Side chains at the interface of a nanobody and ribosomal protein L33

The target is a Pseudomonadota protein annotated as 50S ribosomal protein L33, possibly one domain of it. Its site consists mostly of loops, with some helical residues.

Target sequence: MADKIVIMLLNLNLERPTTLGAPFFQATVAAVMDLEVEMYFAGDSAKLLIRGVAETIHPGTAHEKSVYSFMQDAHEAGCRFFACAGAMEEHGLTLDNAIPQLDGVHGGGTFIGEVIEDHVVTLTY

Starting nanobody: EVQVVESGGGLVQPGGSLRLSCAASGFSFSSTYTVIGWYRQAPGNQHERVAIILSDGNTMYPDSVKGRFTISRDNAKNTGYLQMNSLKSEDTAVYYCATYVETRPGRLDSYWGQGTQVTVSS

Backbone model:
Amino acid sequence: MADKIVIMLLNLNLERPTTLGAPFFQATVAAVMDLEVEMYFAGDSAKLLIRGVAETIHPGTAHEKSVYSFMQDAHEAGCRFFACAGAMEEHGLTLDNAIPQLDGVHGGGTFIGEVIEDHVVTLTY
Amino acid sequence: EVQVVESGGGLVQPGGSLRLSCAASGFSFSSTYTVIGWYRQAPGNQHERVAIILSDGNTMYPDSVKGRFTISRDNAKNTGYLQMNSLKSEDTAVYYCATYVETRPGRLDSYWGQGTQVTVSS
């Protein structure tokens, strides 16, 4: 039985904010269910790890929860956040300007090494 | 009390330009990590983020306005700006300024203005 979920955020479109809450809400639910949850930020999704960016994105109305609030909930629930190294350089993400919830920087080999394990389920967004 | 006030909206012909201002009070851009964002909402639509400027000066724009809109900030005047050029009828909306202000490490609280109408019409 799977006890770990690894989520790859590859194809998020920050210009379509209505789709950006769900991955973090699903990660939160999984973590509350005591699954180990890791989220990898690749491509344009790495911009969400730059301090101040995710606060400005609202999946609902402007008065509702920001994407950063969804990310904070997920991380507080136990999800771990990893930046893909290539995406960091592409978007100017550095360890100095990252949100405090960034748990590490990994290459694609780390992701593949995890998702080939029998007990791991993967979701890609 | 933190307050944000937009100004500079109005009626303009297609192809014209407007400059919106976002005056903030109750905190200082110079001493506080602050992100400024401009949003717009047309009747019947969800709001759209049209520009942000980070405290370090980095900017981001959606494709719909890239090359036409420029966000800037003057920290000494505690004011953000949105220069809108080559305006089109689809830019007609109420424009809102929001400031996202670091009240403690890892927390940015948002403060919104009341909005300013921009109408692009022949």

Numbering runs sequentially along each chain. The site centers on the target's stretch from Arg51 to His63, which the nanobody meets with its framework and its three binding loops, CDR1 to CDR3. All structures and changes in binding described here come from computation, not from measurement.

What happens with Y100R, in the binder's CDR3? Predicted affinity falls sharply. Tyr100 lies against target Glu55 and Thr56 and hydrogen-bonds to His58, whereas the arginine variant has no reliable pose. A flexible, charged chain probably cannot replace the flat ring, even with an acidic residue nearby.

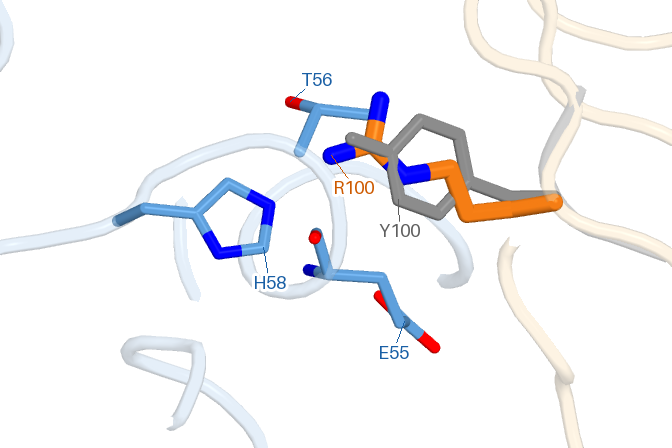
Y100R overlaid on the earlier pose, with the old side chain gray, the new one orange, and target Glu55, Thr56 and His58 blue. Dashes in these pictures mark polar contacts in a single prediction; the text follows the consensus of the predictions, so the two can differ.

What if Y33F and Y100F keep the rings but remove their hydroxyls? The variant ranks far below the start and cannot be placed confidently. Phenylalanine cannot make the side-chain hydrogen bonds from CDR1's Tyr33 to the target's Arg51 backbone or from Tyr100 to target His58. Either loss could matter.

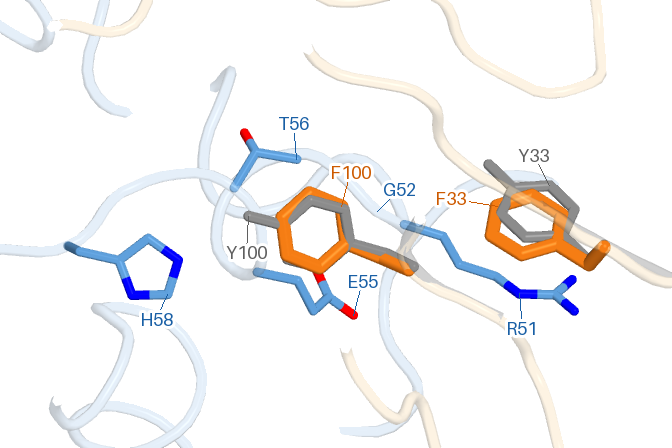
Y33F and Y100F on the earlier pose, near target Arg51, Glu55, Thr56 and His58.

How does Y33P fare? The calculation strongly disfavors it, and no dependable pose emerges. Proline gives up the tyrosine's packing and hydrogen bond with target Arg51, and its rigid backbone may also distort CDR1.

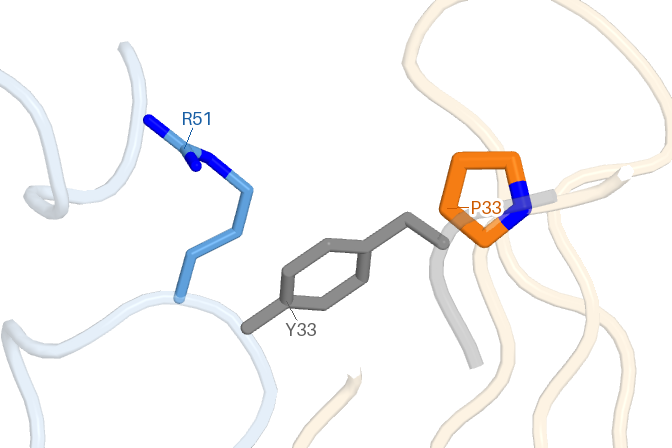
Y33P beside target Arg51.

What about Y33R with V101L in CDR3? Predicted affinity rises, and this becomes the best design so far. Arg33 puts a like charge near target Arg51, and binder Glu102 loses its salt bridge to that residue, while position 101 has no steady contact before or after. Framework His47 gains a hydrogen bond to the target's His58 backbone, which may help, but the contacts neither fully explain the gain nor assign it to one mutation.

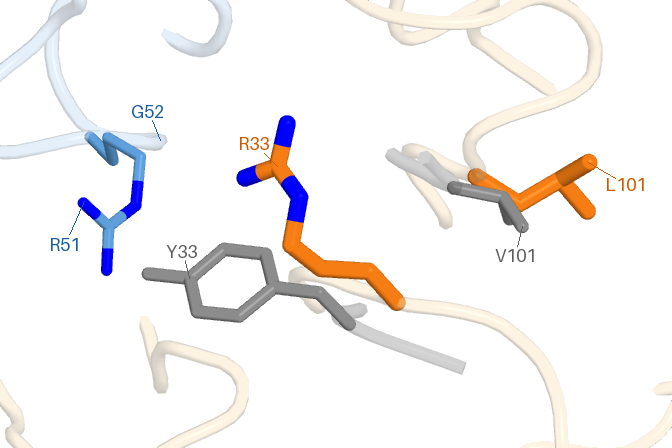
Y33R and V101L with target Arg51 and Gly52.

On this new background, what do V35T and Y100L do? The modelled interface deteriorates badly, leaving the pose uncertain. CDR1's Val35 only grazes target Gly52 and Thr56, while Tyr100 both packs and hydrogen-bonds. Losing the tyrosine is the likelier cause, though the polar threonine may contribute.

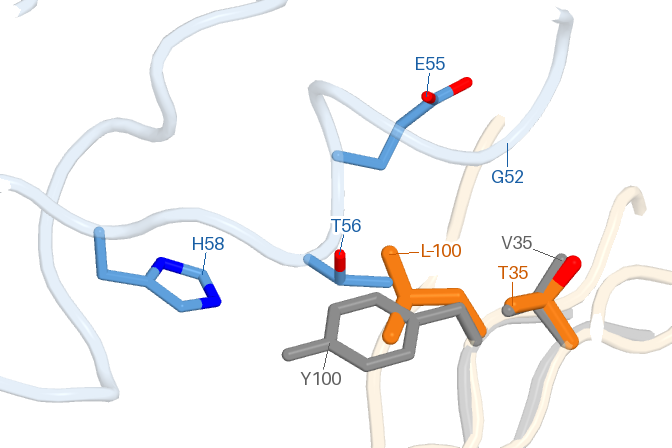
V35T and Y100L on the earlier pose, near target Gly52, Glu55, Thr56 and His58.

What comes of L108I, an exchange of isomers in CDR3? It ranks far lower. Leu108 rests on target Glu55, but Ile108 meets target Phe25, Thr28 and Val29 in a different pose. Branching closer to the backbone may fit the original arrangement poorly.

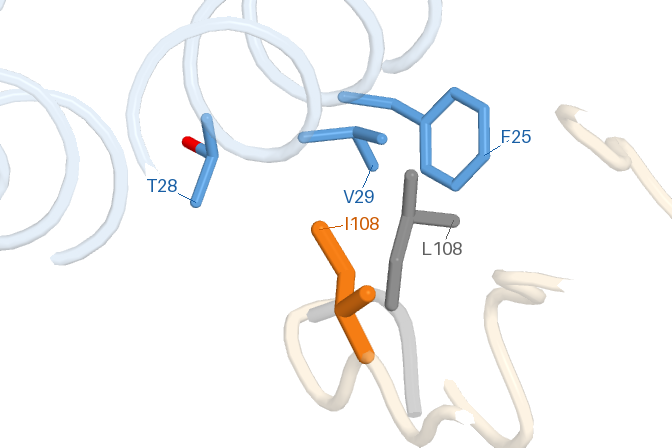
L108I with target Phe25, Thr28 and Val29, the earlier binder overlaid on the variant's pose.

How do L54H and Y100R behave together? Predicted affinity falls steeply. CDR2's Leu54 covers target Gly52 and Val53, and with the more polar histidine and Arg100 there is no trustworthy pose. Y100R is damaging alone, so this says little about histidine.

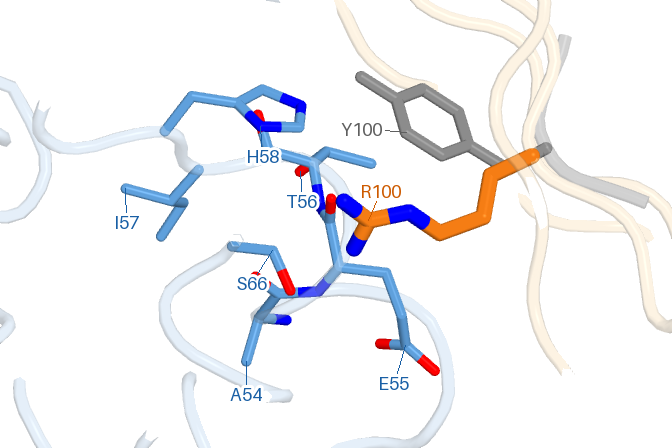
Y100R on the earlier pose, near target Glu55, Thr56 and His58.

And L108Q? The calculation favors it, making this the best design so far. Gln108 keeps leucine's packing against target Glu55 and adds a hydrogen bond to it. An amide can donate to a carboxylate, as neither leucine nor isoleucine can, which plausibly explains the gain.

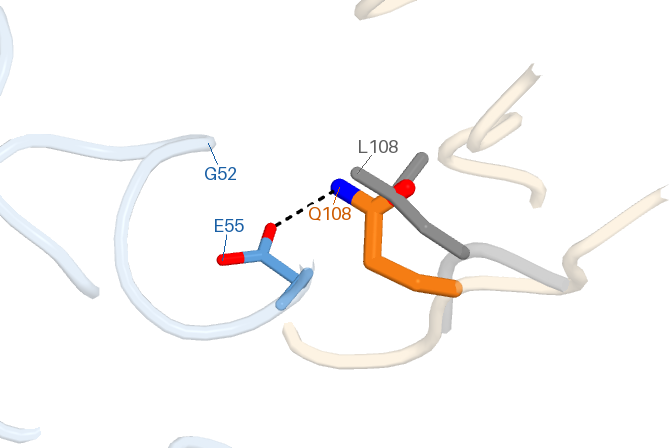
L108Q beside target Gly52 and Glu55.

Where does a step combining Q108I and S110P lead? The design ranks much lower. The hydrogen bond to target Glu55 disappears, and Ile108 again meets target Phe25, Thr28 and Val29 in another pose. CDR3's position 110 has no steady contact either way, and the resemblance to L108I suggests that isoleucine is enough to cause the shift.

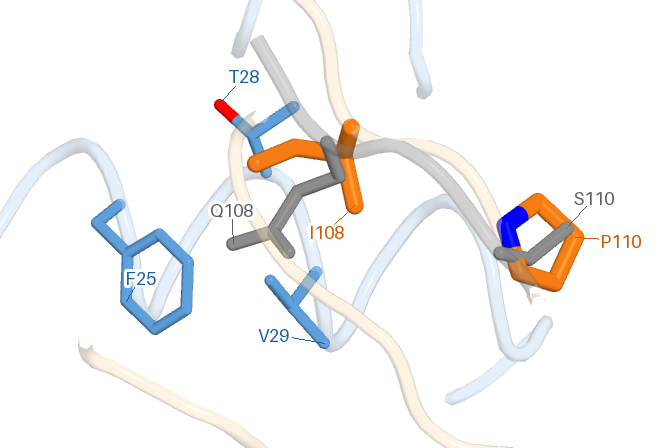
Q108I and S110P with target Phe25, Thr28 and Val29, the earlier binder overlaid on the variant's pose.

What if Y100R comes with G106Q? The pair is heavily disfavored, with no reliable placement. In the best design so far, CDR3's Gly106 hydrogen-bonds through its backbone to target Gln72. A side chain might restrict the loop there, but losing Tyr100 could account for the result.

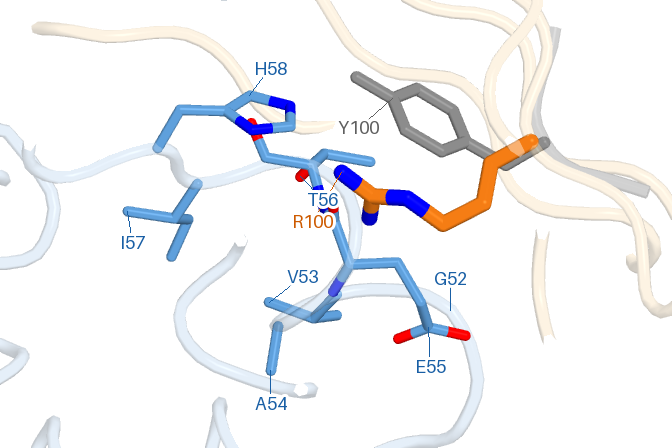
Y100R on the earlier pose, along target Gly52 to His58.

What do L54Q and Y100T bring? A large fall in predicted affinity, and an unresolved pose. Glutamine puts a polar group where leucine touches target Gly52 and Val53, and threonine is probably too short to span tyrosine's contacts. Their effects cannot be separated.

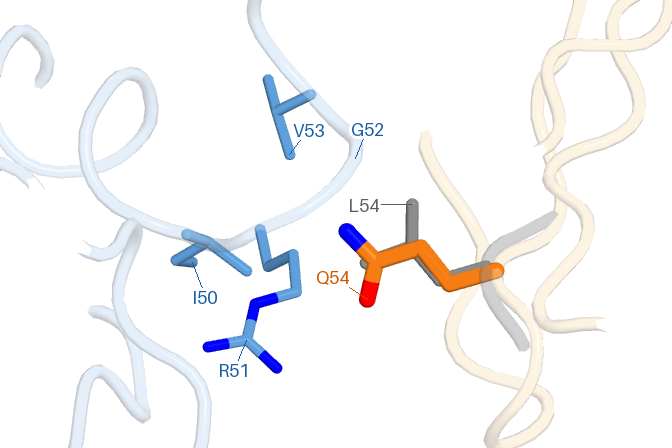
L54Q on the earlier pose, along target Ile50 to Val53.

How about L54F with G106S? The modelled interface deteriorates severely, and the binder has no convincing position. Phenylalanine may crowd target Gly52 and Val53, or serine may disturb the backbone that reaches target Gln72. Keeping Tyr100 is evidently not sufficient.

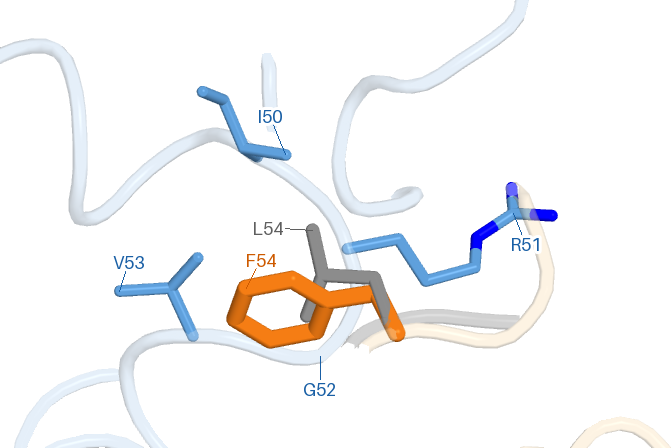
L54F on the earlier pose, along target Ile50 to Val53.

What follows from M60F in CDR2 and E102Q in CDR3? This variant ranks far lower, and its pose is uncertain. Met60 rests on target Val53, where a rigid ring may fit less easily. Glu102 lies against target Arg51, and its negative charge may help offset the positive charge of binder Arg33. Either mutation could be responsible.

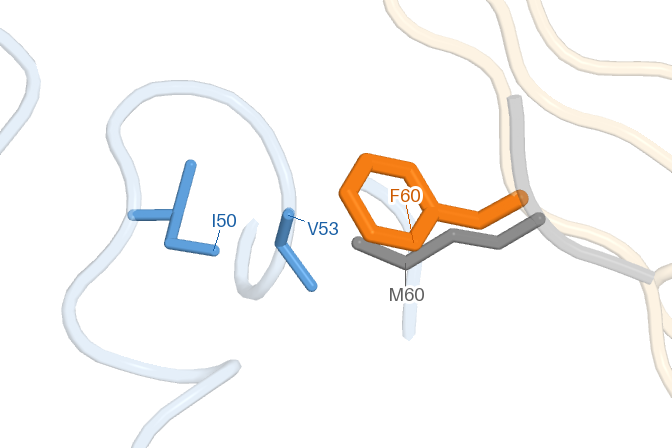
M60F beside target Ile50 and Val53.

What is the effect of R33L with Y100H? Predicted affinity drops a long way, with no dependable pose. Leucine removes the like charge near target Arg51, but any relief is outweighed. Histidine, though aromatic, may be too short to reproduce tyrosine's bond to target His58.

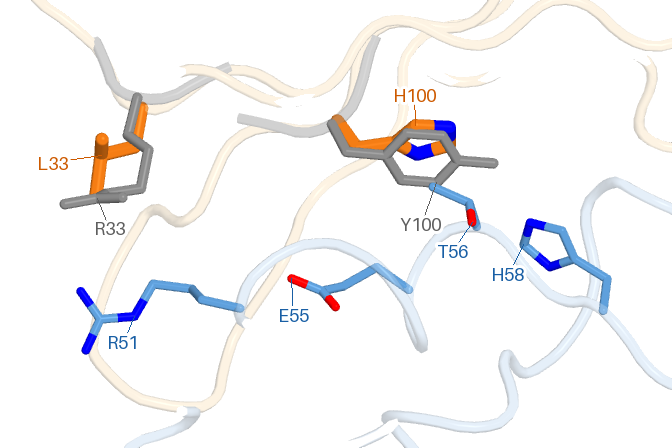
R33L and Y100H on the earlier pose, near target Arg51, Glu55, Thr56 and His58.

How does the calculation treat R33Q with E102W? It strongly disfavors them. Trp102 extends that position's contact from target Arg51 to Gly52 and Glu55, but Gln33 loses steady contact, and binder Gln108 no longer hydrogen-bonds to target Glu55. The bulky ring may gain its packing at that bond's expense.

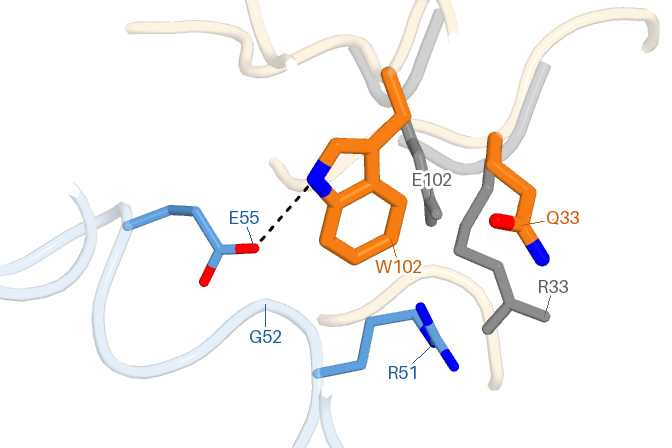
R33Q and E102W with target Arg51, Gly52 and Glu55.

What if R33Y restores the original tyrosine alongside V35L? The design ranks much lower and cannot be positioned with confidence. Val35 sits against target Gly52, where leucine may be too large, although replacing Arg33 beside target Arg51 may also carry a cost.

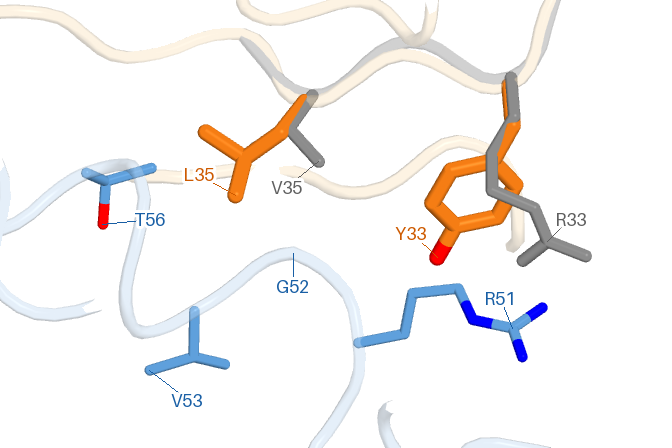
R33Y and V35L on the earlier pose, near target Arg51, Gly52, Val53 and Thr56.

What does I52K do in CDR2? Predicted affinity falls sharply, and no reliable pose remains. Binder Ile52 packs against target Thr56, so lysine probably brings a charge into a sheltered contact with nothing to balance it.

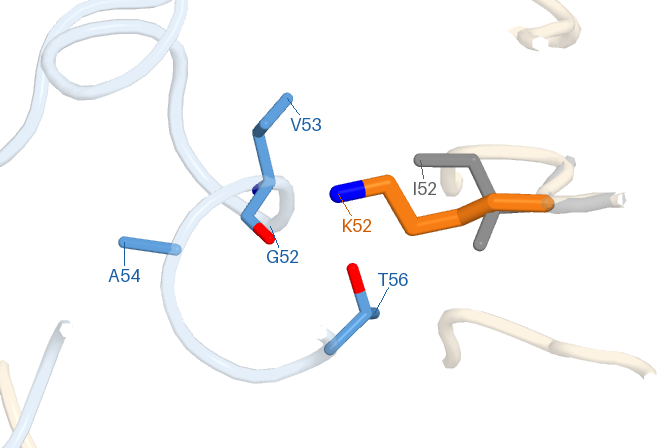
I52K on the earlier pose, near target Gly52, Val53, Ala54 and Thr56.

The best design overall carries Y33R, V101L and L108Q. It ranks far above the start, and its predicted interface is moderately confident.

Final nanobody: EVQVVESGGGLVQPGGSLRLSCAASGFSFSSTRTVIGWYRQAPGNQHERVAIILSDGNTMYPDSVKGRFTISRDNAKNTGYLQMNSLKSEDTAVYYCATYLETRPGRQDSYWGQGTQVTVSS

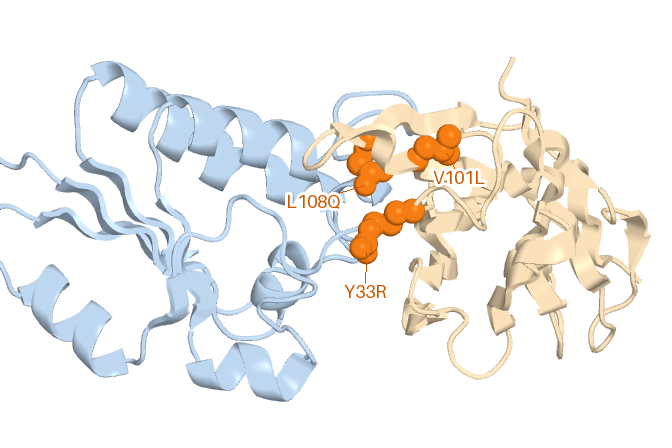
The final complex, with the target pale blue, the binder pale orange, and the side chains from Y33R, V101L and L108Q as orange spheres.

What, then, does this target want? The predictions favor a binder that surrounds target Glu55, Thr56 and His58 with side chains that both pack and hydrogen-bond, most clearly tyrosine at 100 and glutamine at 108, with nonpolar Ile52 against target Thr56. Framework Tyr39, His47, Arg49 and Trp112 also meet this stretch, though no step tests them.

Near target Gly52 and Val53, the predictions favor keeping the binder's nonpolar Val35, Leu54 and Met60. The evidence for these, as for its Arg33, Leu101, Glu102 and Gly106, rests on paired mutations. The clearest things to avoid are arginine at 100, proline at 33, lysine at 52 and isoleucine at 108, and every variant lacking Tyr100 ranks far lower.